# A minibinder against a Pseudomonas aeruginosa CoA-binding protein

The target is a CoA-binding protein from Pseudomonas aeruginosa, possibly a single domain of it. The site combines an exposed strand edge, a largely hydrophobic sheet surface, and flanking helices and loops that carry both nonpolar and charged side chains.

Target sequence: MSANHSQQLIDAPRFASLTPLIEPRSVAVIGASSDPTRIGGRPIAYMLRHGYAGQILPVNPNRAEIQGLPAFASVAELPQAPDVAIVAVPAPQVLETVRALGRQGARSAIVFSSGFSEVGEAGAAMQDAVVAAAREYGMRLLGPSAL

The binder has 80 residues, arranged as a short strand followed by four helices.

Starting sequence: RIYFRLYFDDDDEFDKIFKIFEKIVEKFQEKKGDEIDEEDIMMFFLELLAFFFASFGPKIWKNMNEKDIEKLLDQFIESI

In silico complex, binder last:
Amino acid sequence: MSANHSQQLIDAPRFASLTPLIEPRSVAVIGASSDPTRIGGRPIAYMLRHGYAGQILPVNPNRAEIQGLPAFASVAELPQAPDVAIVAVPAPQVLETVRALGRQGARSAIVFSSGFSEVGEAGAAMQDAVVAAAREYGMRLLGPSAL
Amino acid sequence: RIYFRLYFDDDDEFDKIFKIFEKIVEKFQEKKGDEIDEEDIMMFFLELLAFFFASFGPKIWKNMNEKDIEKLLDQFIESI
């Protein structure tokens, strides 16, 4: 009896499908850059290069346009909750960013902060806090782990 | 050693997909050896992710066996 509930949850897809994460209709890039060689610019450049058919929603407080796309000043100003949010901000900003995405209703967040991958107790505590924040909002979280 | 994890541990829904991503990151690391650092691995994963999002149809993932997925991703590796 103890395993049946867990097996039932596994066998019954709660999110009807994994489509929002696997085949997103919109991808926000938080910390977007006009430079396609930077971590906040490369996902935009590659999605454009590979013919991504969904919406690309760059977020950068200092730019009205990123790589030919209209940009938004903040997560709160996004016109809709993104299916996927790529988080390319410095590690100290990741937790606040994940919370803002949760409030906006983002379905998932993918974290690519290089400073976030540091090893140590401070990095582990920050990672735990980010995971807890994503769980609080029911947001799926994917990211590099230093551990 | 994999540095990309799903932190949502109800979790089995993504396990197969991210195991495939882990395999491909490992192949990339093996191909490049000591020439690459963590940033190169992150950039490769971003390239893989962008290619994956540009890929098509829910049927690609629901009906693909392991050989089909490996073939698709080997084609991606060749394109870079």
């Amino acid at each position: 009896m103890s395993a049946n509930h867990s097996q039932q949850l596994i066998d019954a897809p709660r999110f009807a499908s994994l489509t929002p994460l696997i085949e997103p209709r919109s991808v926000a890039v938080i910390g977007a850059s006009s430079d396609p060689t930077r971590i906040g610019g490369r996902p935009i450049a590659y999605m454009l290069r590979h013919g991504y058919a969904g919406q690309i929603l760059p977020v950068n407080p200092n730019r009205a346009e990123i790589q030919g796309l209209p940009a938004f000043a903040s997560v709160a100003e996004l016109p809709q909750a993104p299916d996927v949010a790529i988080v390319a901000v410095p590690a100290p900003q990741v937790l606040e960013t994940v919370r803002a995405l949760g409030r906006q209703g983002a379905r998932s967040a993918i974290v690519f902060s290089s400073g976030f991958s540091e090893v140590g107790e401070a990095g582990a505590a920050m990672q735990d806090a980010v995971v807890a924040a994503a769980r609080e909002y029911g947001m799926r979280l994917l990211g590099p782990s230093a551990l | 050693r994999i540095y990309f994890r799903l932190y949502f541990d109800d979790d089995d829904e993504f396990d197969k997909i991210f195991k495939i991503f882990e395999k491909i990151v490992e192949k990339f690391q093996e191909k490049k050896g000591d020439e690459i650092d963590e940033e190169d691995i992150m950039m490769f994963f971003l390239e893989l992710l962008a290619f994956f999002f540009a890929s098509f149809g829910p049927k690609i993932w629901k009906n693909m066996n392991e050989k089909d997925i490996e073939k698709l991703l080997d084609q991606f590796i060749e394109s870079i």

All structures and binding effects here come from computation, not measurement. Each mutant is made from and compared with the parent, the best design at that point. Replacements always refer to binder positions.

## The strand edge and nearby helices

The first mutant is Y7L/E13F/F18L/E38Q. Binder Tyr7 hydrogen-bonds to target Gln127, rests on Val131 and Leu141, and pairs with the Leu141 backbone. Binder Glu13 grazes target Phe15 and Leu18, Phe18 lies against target Leu142, and Glu38 hydrogen-bonds to target Ser117. The predicted interaction with the target suffers, and the parent stays. The mutant cannot be placed reliably, so loss of the tyrosine's contacts is only one possible cause.

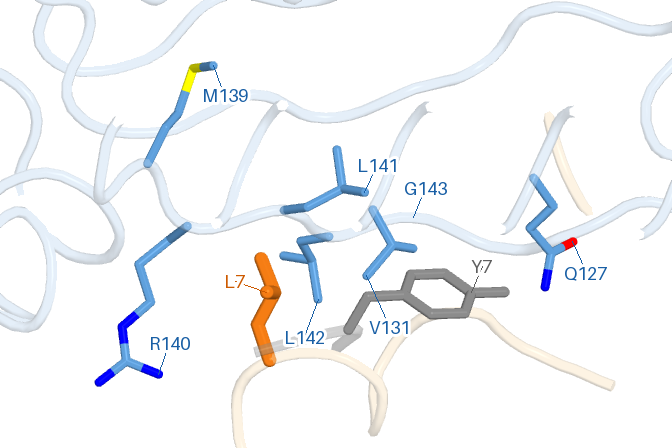
Y7L, with the old side chain in gray, the new one in orange, and target residues including Gln127, Val131 and Leu141 in blue. These views use one predicted model apiece and draw its polar contacts as dashes; the text counts only contacts that most of the models share.

Y3L/M42Q alters binder Tyr3, whose backbone bonds to that of target Ser145, and Met42, which leans on target Phe112. Swap in this pair and the binder is expected to bind much like the parent, which is kept. Leu3 makes the same backbone bond, which presumably needs no particular side chain, while Gln42 only brushes target Ile39 and Phe112.

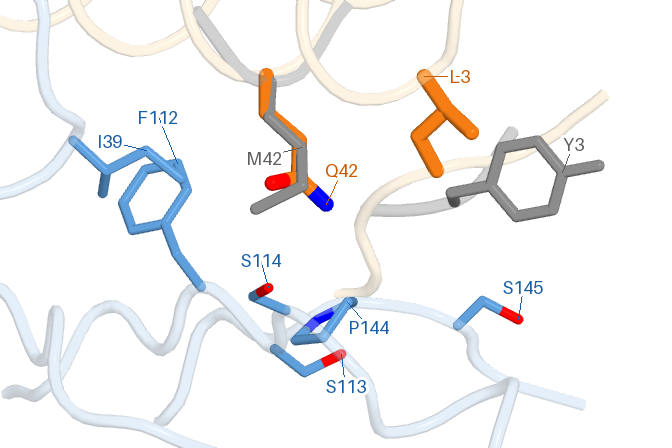
Y3L/M42Q near target Ile39, Phe112 and Ser145.

F8D replaces a loop phenylalanine lying against target Ala134 and Arg135. What it does, basically, is leave predicted binding as it was, so it is not adopted. Asp8 forms a salt bridge with target Arg135, which may roughly repay the lost ring packing.

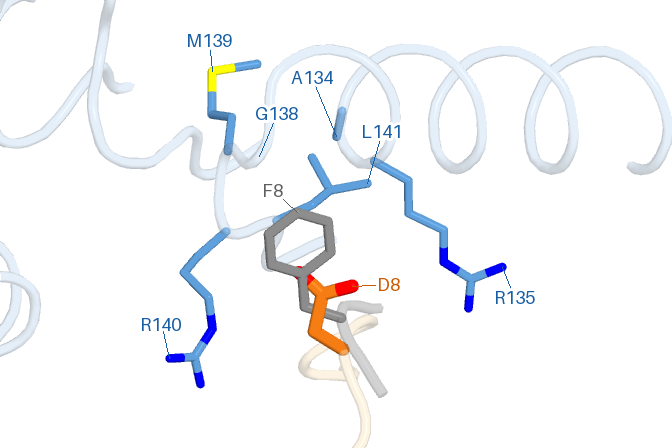
F8D beside target Ala134, Arg135 and Arg140.

L6I/W61Y changes two lightly engaged binder residues: Leu6, on the strand near target Leu141 and Leu142, and Trp61, on the third helix near target Ile22. The pair appears inconsequential for computed binding, and the parent stands. The mutant's placement is uncertain, however, so this is weak evidence that either replacement is tolerated.

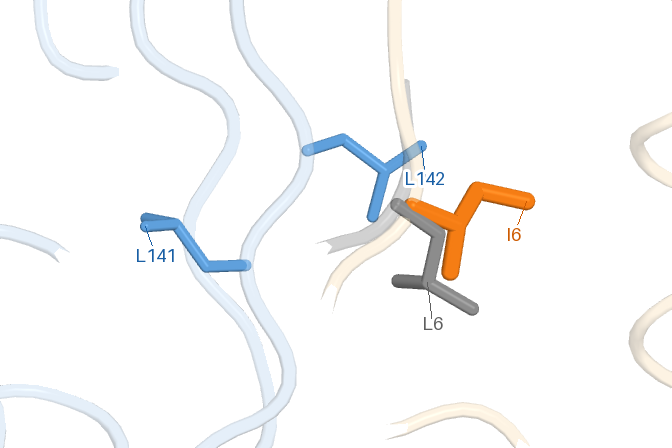
L6I next to target Leu141 and Leu142.

## The face of the second helix

M42Q/A50L alters the binder's second helix, where Met42 contacts target Phe112 and Ala50 contacts target Tyr46 and Met47. The computed verdict is beneficial, and this mutant becomes the parent. Gln42 keeps the Phe112 contact and hydrogen-bonds to the backbone and side chain of target Ser113, while Leu50 additionally reaches target Pro43. Binder Phe4 gains packing on the target sheet, though binder Phe45 and Leu46 lose some contacts. Both fuller packing and the new bonds could help, but Gln42 makes no such bonds in Y3L/M42Q, so its role seems to depend on context.

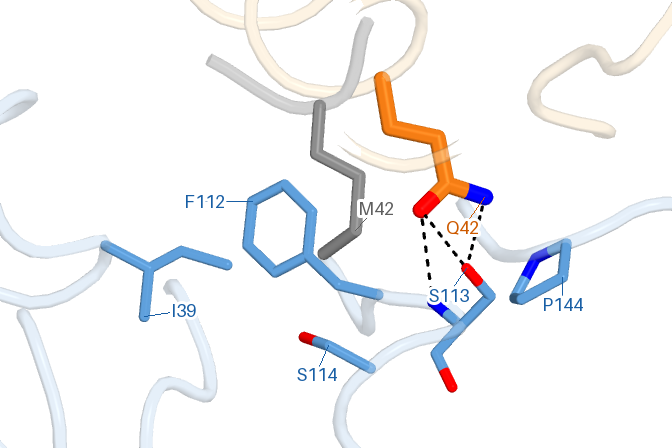
M42Q among target Ile39, Phe112 and Ser113.

Next comes L6I/L50F/A54I/F76A. In this parent, Leu6 contacts target Leu18 and Leu21, and Leu50 sits against target Pro43, Tyr46 and Met47. Ala54 skims target His50 and Tyr52, and Phe76 skims target Tyr46. With these swapped in, the binder is predicted to end up far weaker, and the set is dropped. No dependable pose emerges. Phenylalanine may be too bulky at position 50, or removing the Phe76 ring may loosen the binder's own fold, but the causes cannot be separated.

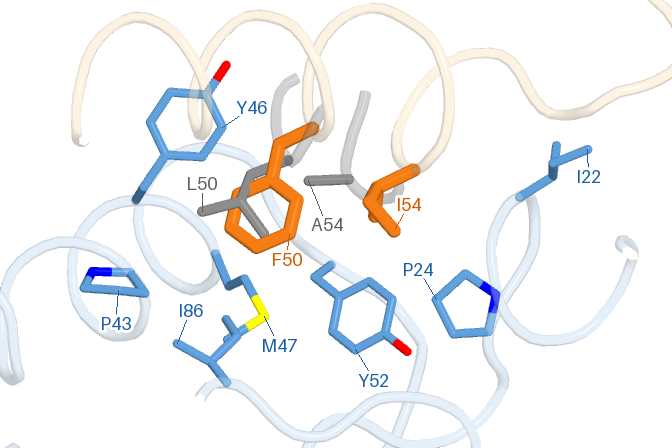
L50F/A54I facing target Pro43, Tyr46, Met47 and Tyr52.

F53W enlarges a ring seated among target Leu21, Ile22, Pro24, Val27 and Tyr52. Its effect is to boost predicted binding, and it is carried forward. Trp53 keeps most of that packing, reaches target Val84, and hydrogen-bonds to the target backbone at Leu21 and Ile22. As the only replacement, it earns the credit. The indole probably fills the hydrophobic pocket better while offering its NH to carbonyls at the rim, which phenylalanine cannot do.

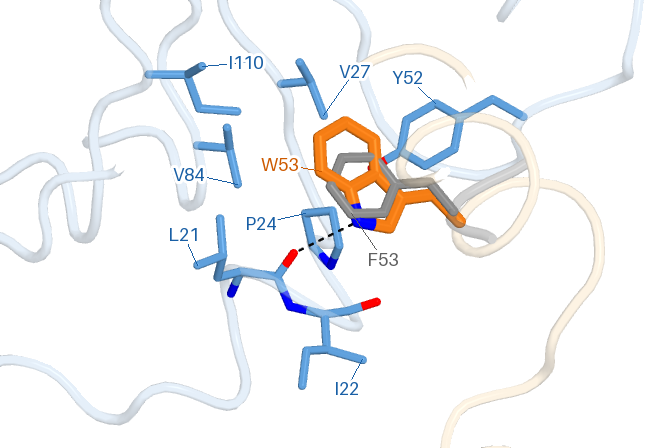
F53W surrounded by target Leu21, Ile22, Pro24, Val27, Tyr52 and Val84.

## The strand, its loop and the hydrophobic center

F8D/A54I revisits binder Phe8, now against target Phe15, Val131, Ala134 and Arg135, and Ala54, against target His50 and Tyr52. The pair appears beneficial to modelled binding and joins the parent. Asp8 makes the salt bridge to target Arg135 and retains a backbone bond to Arg140. Ile54 extends to target Tyr46, and binder Ser79 gains bonds to target Tyr46 and Arg49, although Trp53 loses its bond to target Ile22. Since F8D alone is neutral in an earlier parent, the larger side chain at 54 is a plausible contributor, but it is never tested by itself.

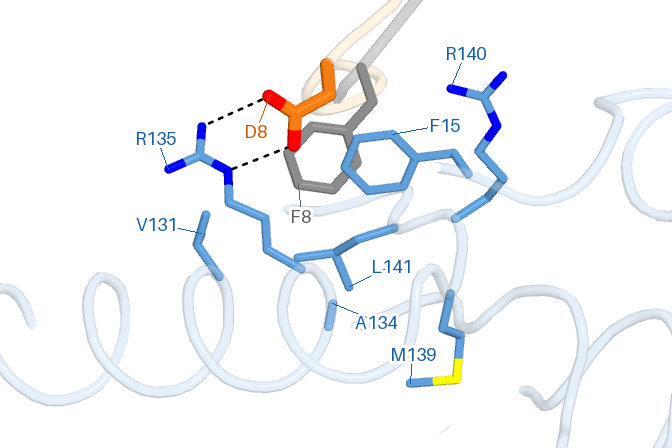
F8D with target Phe15, Val131, Arg135 and Arg140.

In Y7E/I80G, the outgoing Tyr7 packs against target Val131, Leu141 and Gly143 and hydrogen-bonds to Gln127 and the backbones of Leu141 and Pro144. The binder's terminal Ile80 touches target Tyr46. The modelled interaction suffers badly, and the parent is retained. The binder shifts, leaving Glu7 against target Phe15 and Gly80 without a lasting contact, and the Asp8 salt bridge breaks. A charged side chain probably suits the tyrosine's nonpolar seat poorly, though Gly80 may share the blame.

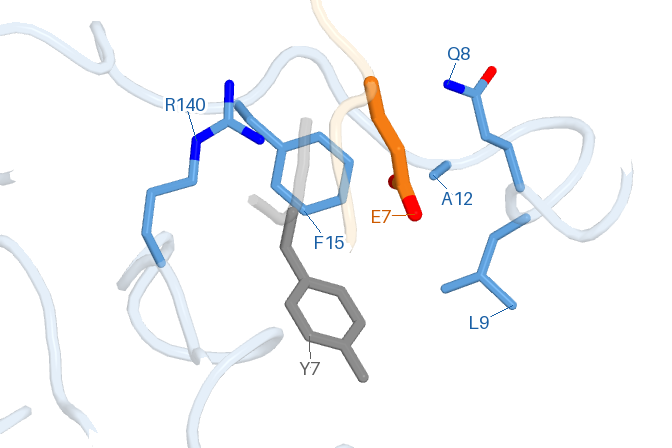
Y7E near target Gln8, Leu9, Phe15 and Arg140, with the old binder laid onto the new pose.

R5K/L50I makes two conservative replacements. Binder Arg5 pairs with the backbone of target Gly143 and touches Ser145, while Leu50 contacts target Pro43, Tyr46 and Met47. Swap these in and the result is a stronger predicted binder, which becomes the parent. Lys5 and Ile50 keep the same partners, so their contacts do not explain the gain. A subtle reseating may matter, since binder Glu38, Glu39 and Met43 now reach target Ser113, Ile39 and Phe112, respectively.

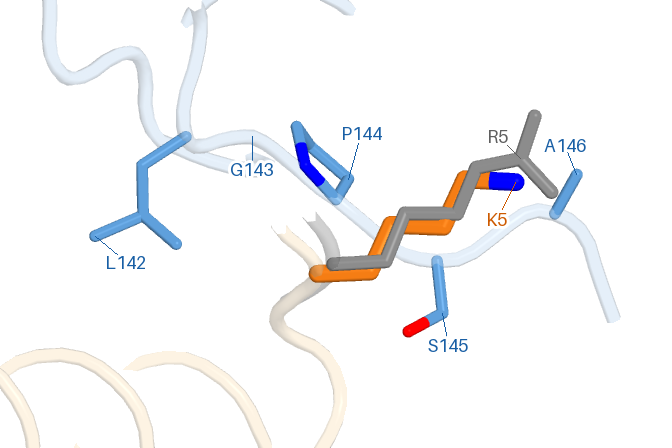
R5K alongside target Gly143, Pro144 and Ser145.

F18M/L49K involves binder Phe18, which just reaches target Leu142, and Leu49, in light contact with target Leu21, Ile110 and Leu142. What the pair does is reduce computed binding, so it is discarded. Met18 remains marginal and Lys49 lies against target Leu142, while Trp53 loses its packing on target Ile22 and binder Glu38 and Glu39 lose their recent contacts. Placing a charge in such nonpolar surroundings is a likely cost.

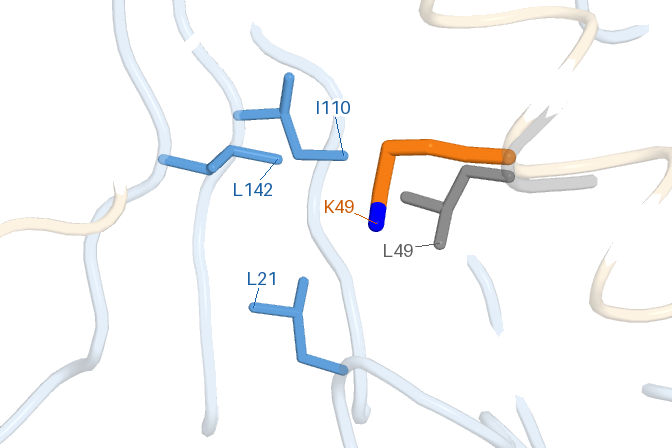
L49K facing target Leu21, Ile110 and Leu142.

D8E/D11A alters the loop after the binder's strand. Asp8 contacts target Phe15 and Arg140 and holds the salt bridge to Arg135, and Asp11 rests on target Leu18. The pair appears detrimental to predicted binding, and the parent is unchanged. Glu8 keeps the Phe15 and Arg140 contacts but loses the salt bridge, and Ala11 hardly reaches target Leu18. A new bridge from binder Asp10 to target Arg14 apparently does not compensate. Side-chain length may matter at position 8 as well as charge.

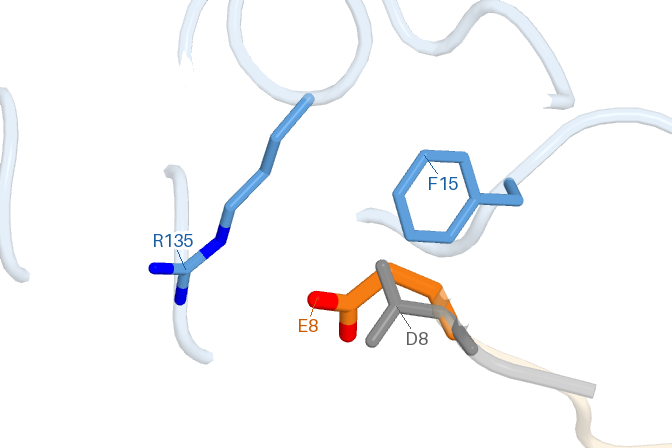
D8E beside target Phe15 and Arg135.

Q42I/W53M replaces the glutamine bonded to target Ser113 and the tryptophan that contacts target Ile22, Pro24, Val27, Tyr52 and Val84 and bonds to the Leu21 backbone. The predicted verdict is strongly detrimental, and neither is kept. Ile42 touches only target Phe112, and Met53 only target Pro24 and Val84. The pose moves, and binder Phe4 and Leu6 lose some of their partners. Giving up hydrogen bonds at both positions while underfilling the pocket probably unseats the helix.

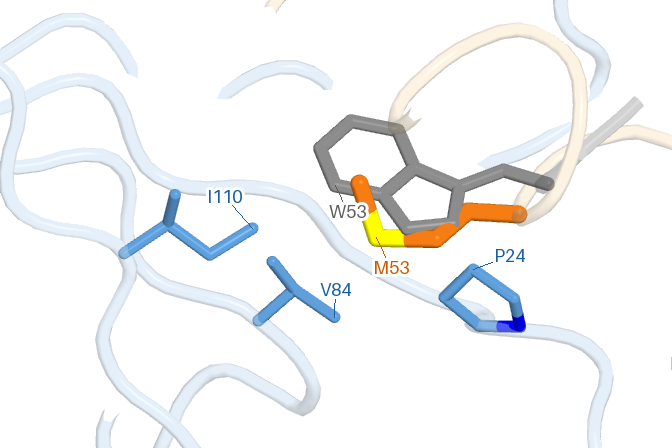
W53M near target Pro24, Val84 and Ile110, with the old binder superposed on the new pose.

## The rim and adjoining pockets

F4M/D40E/P58A/S79T spans the interface. Binder Phe4 covers target Ile110, Phe112, Leu142 and Gly143, and Asp40 has no consistent partner. Pro58 contacts target Ile22 and Glu23, and Ser79 bonds to target Tyr46, Arg49 and His50. The computed interaction benefits, and all four pass into the parent. Met4 keeps all the ring's partners but Ile110, and Ala58 keeps both of the proline's. Glu40 forms a salt bridge with target Arg42, while Thr79 adds packing on target His50 and loses the Arg49 bond. The longer acid and the extra methyl group are plausible sources of the gain, but neither is isolated.

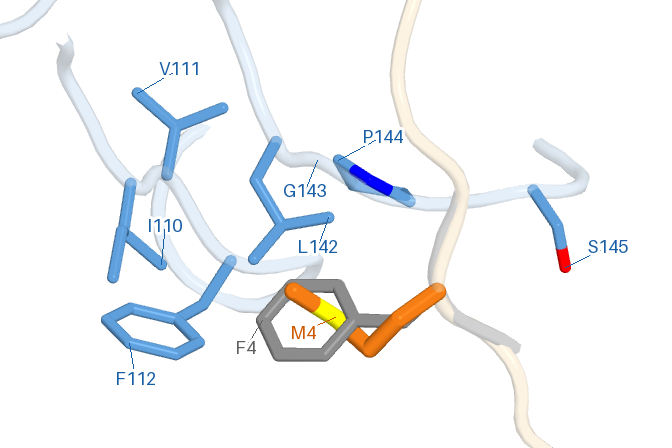
F4M over target Ile110, Phe112, Leu142 and Gly143.

I2K/W61I changes binder Ile2 and Trp61, neither of which holds a stable contact with the target. With both swapped in, the binder is expected to be weaker, so the parent stays. Lys2 grazes target Ser145, and Ile61 remains off the interface. Binder Met4, Phe45 and Phe52 lose contact with target Phe112, Leu142 and Ile22, respectively. The effect looks indirect, perhaps through the binder's internal packing. That would fit the uncertain but neutral result when position 61 stays aromatic in L6I/W61Y.

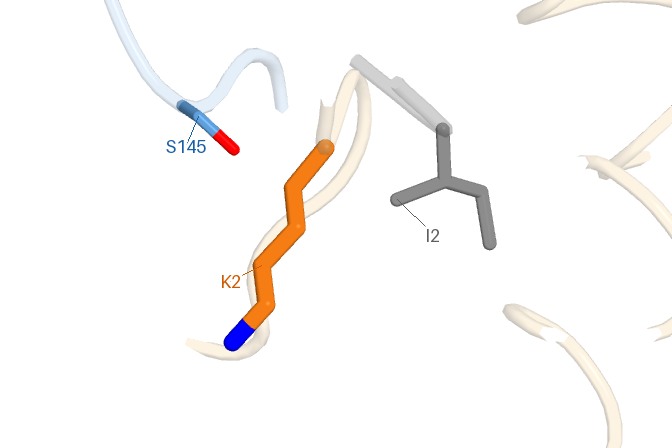
I2K near target Ser145.

F44Q/W53V replaces binder Phe44, at the fringe of target Arg42, and Trp53, in its pocket by target Pro24, Val27, Tyr52 and Val84. The pair appears highly detrimental to modelled binding and is rejected. Gln44 stays peripheral, while Val53 reaches only target Ile22 and Pro24 and loses the bond to Leu21. Binder Met4 and Asp8 also lose contacts. Valine is probably too small for the pocket, in line with the other variants at 53, though Gln44 may contribute.

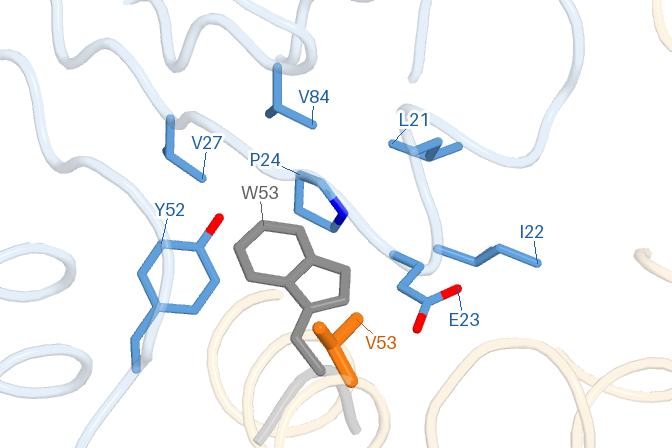
W53V among target Leu21, Ile22, Pro24, Val27, Tyr52 and Val84.

## The whole interface

The best design is the parent that results from F4M/D40E/P58A/S79T. Relative to the start it carries F4M/R5K/F8D/D40E/M42Q/A50I/F53W/A54I/P58A/S79T. It is predicted to bind far better than the starting design, with a confidently modelled interface.

Final sequence: RIYMKLYDDDDDEFDKIFKIFEKIVEKFQEKKGDEIDEEEIQMFFLELLIFFWISFGAKIWKNMNEKDIEKLLDQFIETI

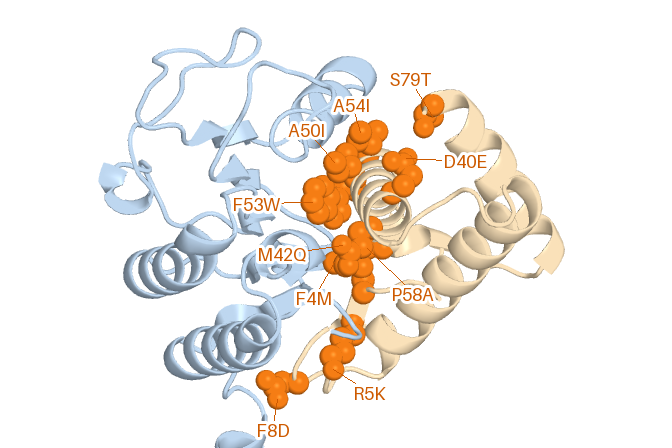
The final complex, with the target in pale blue, the binder in pale orange, and side chains that differ from the start as orange spheres.

The predictions favor a binder that pairs a short strand with the target backbone from Leu141 to Ser145 and lays a helix across the neighboring hydrophobic surface. Along that strand and its loop, binder positions 3 and 5 bond through their backbones and seem tolerant. The favored designs have a nonpolar residue at 4, tyrosine at 7, and aspartate at 8 facing target Arg135.

On the helix, the clearest preference is tryptophan at binder position 53, which fills a pocket and bonds to its rim. With support only from combined replacements, the predictions also favor medium aliphatic side chains at 50 and 54, glutamine at 42 toward target Ser113, and glutamate at 40, joining binder Glu47 at target Arg42. A small hydroxyl side chain at 79 suits target Tyr46.

The less favored mutants, all with several replacements, suggest avoiding smaller side chains at 53, loss of the tyrosine at 7, an aromatic ring at 50, a charge at 49 and a longer acid at 8. Removing binder aromatics such as Trp61 and Phe76 also calls for caution, even where they make little contact with the target.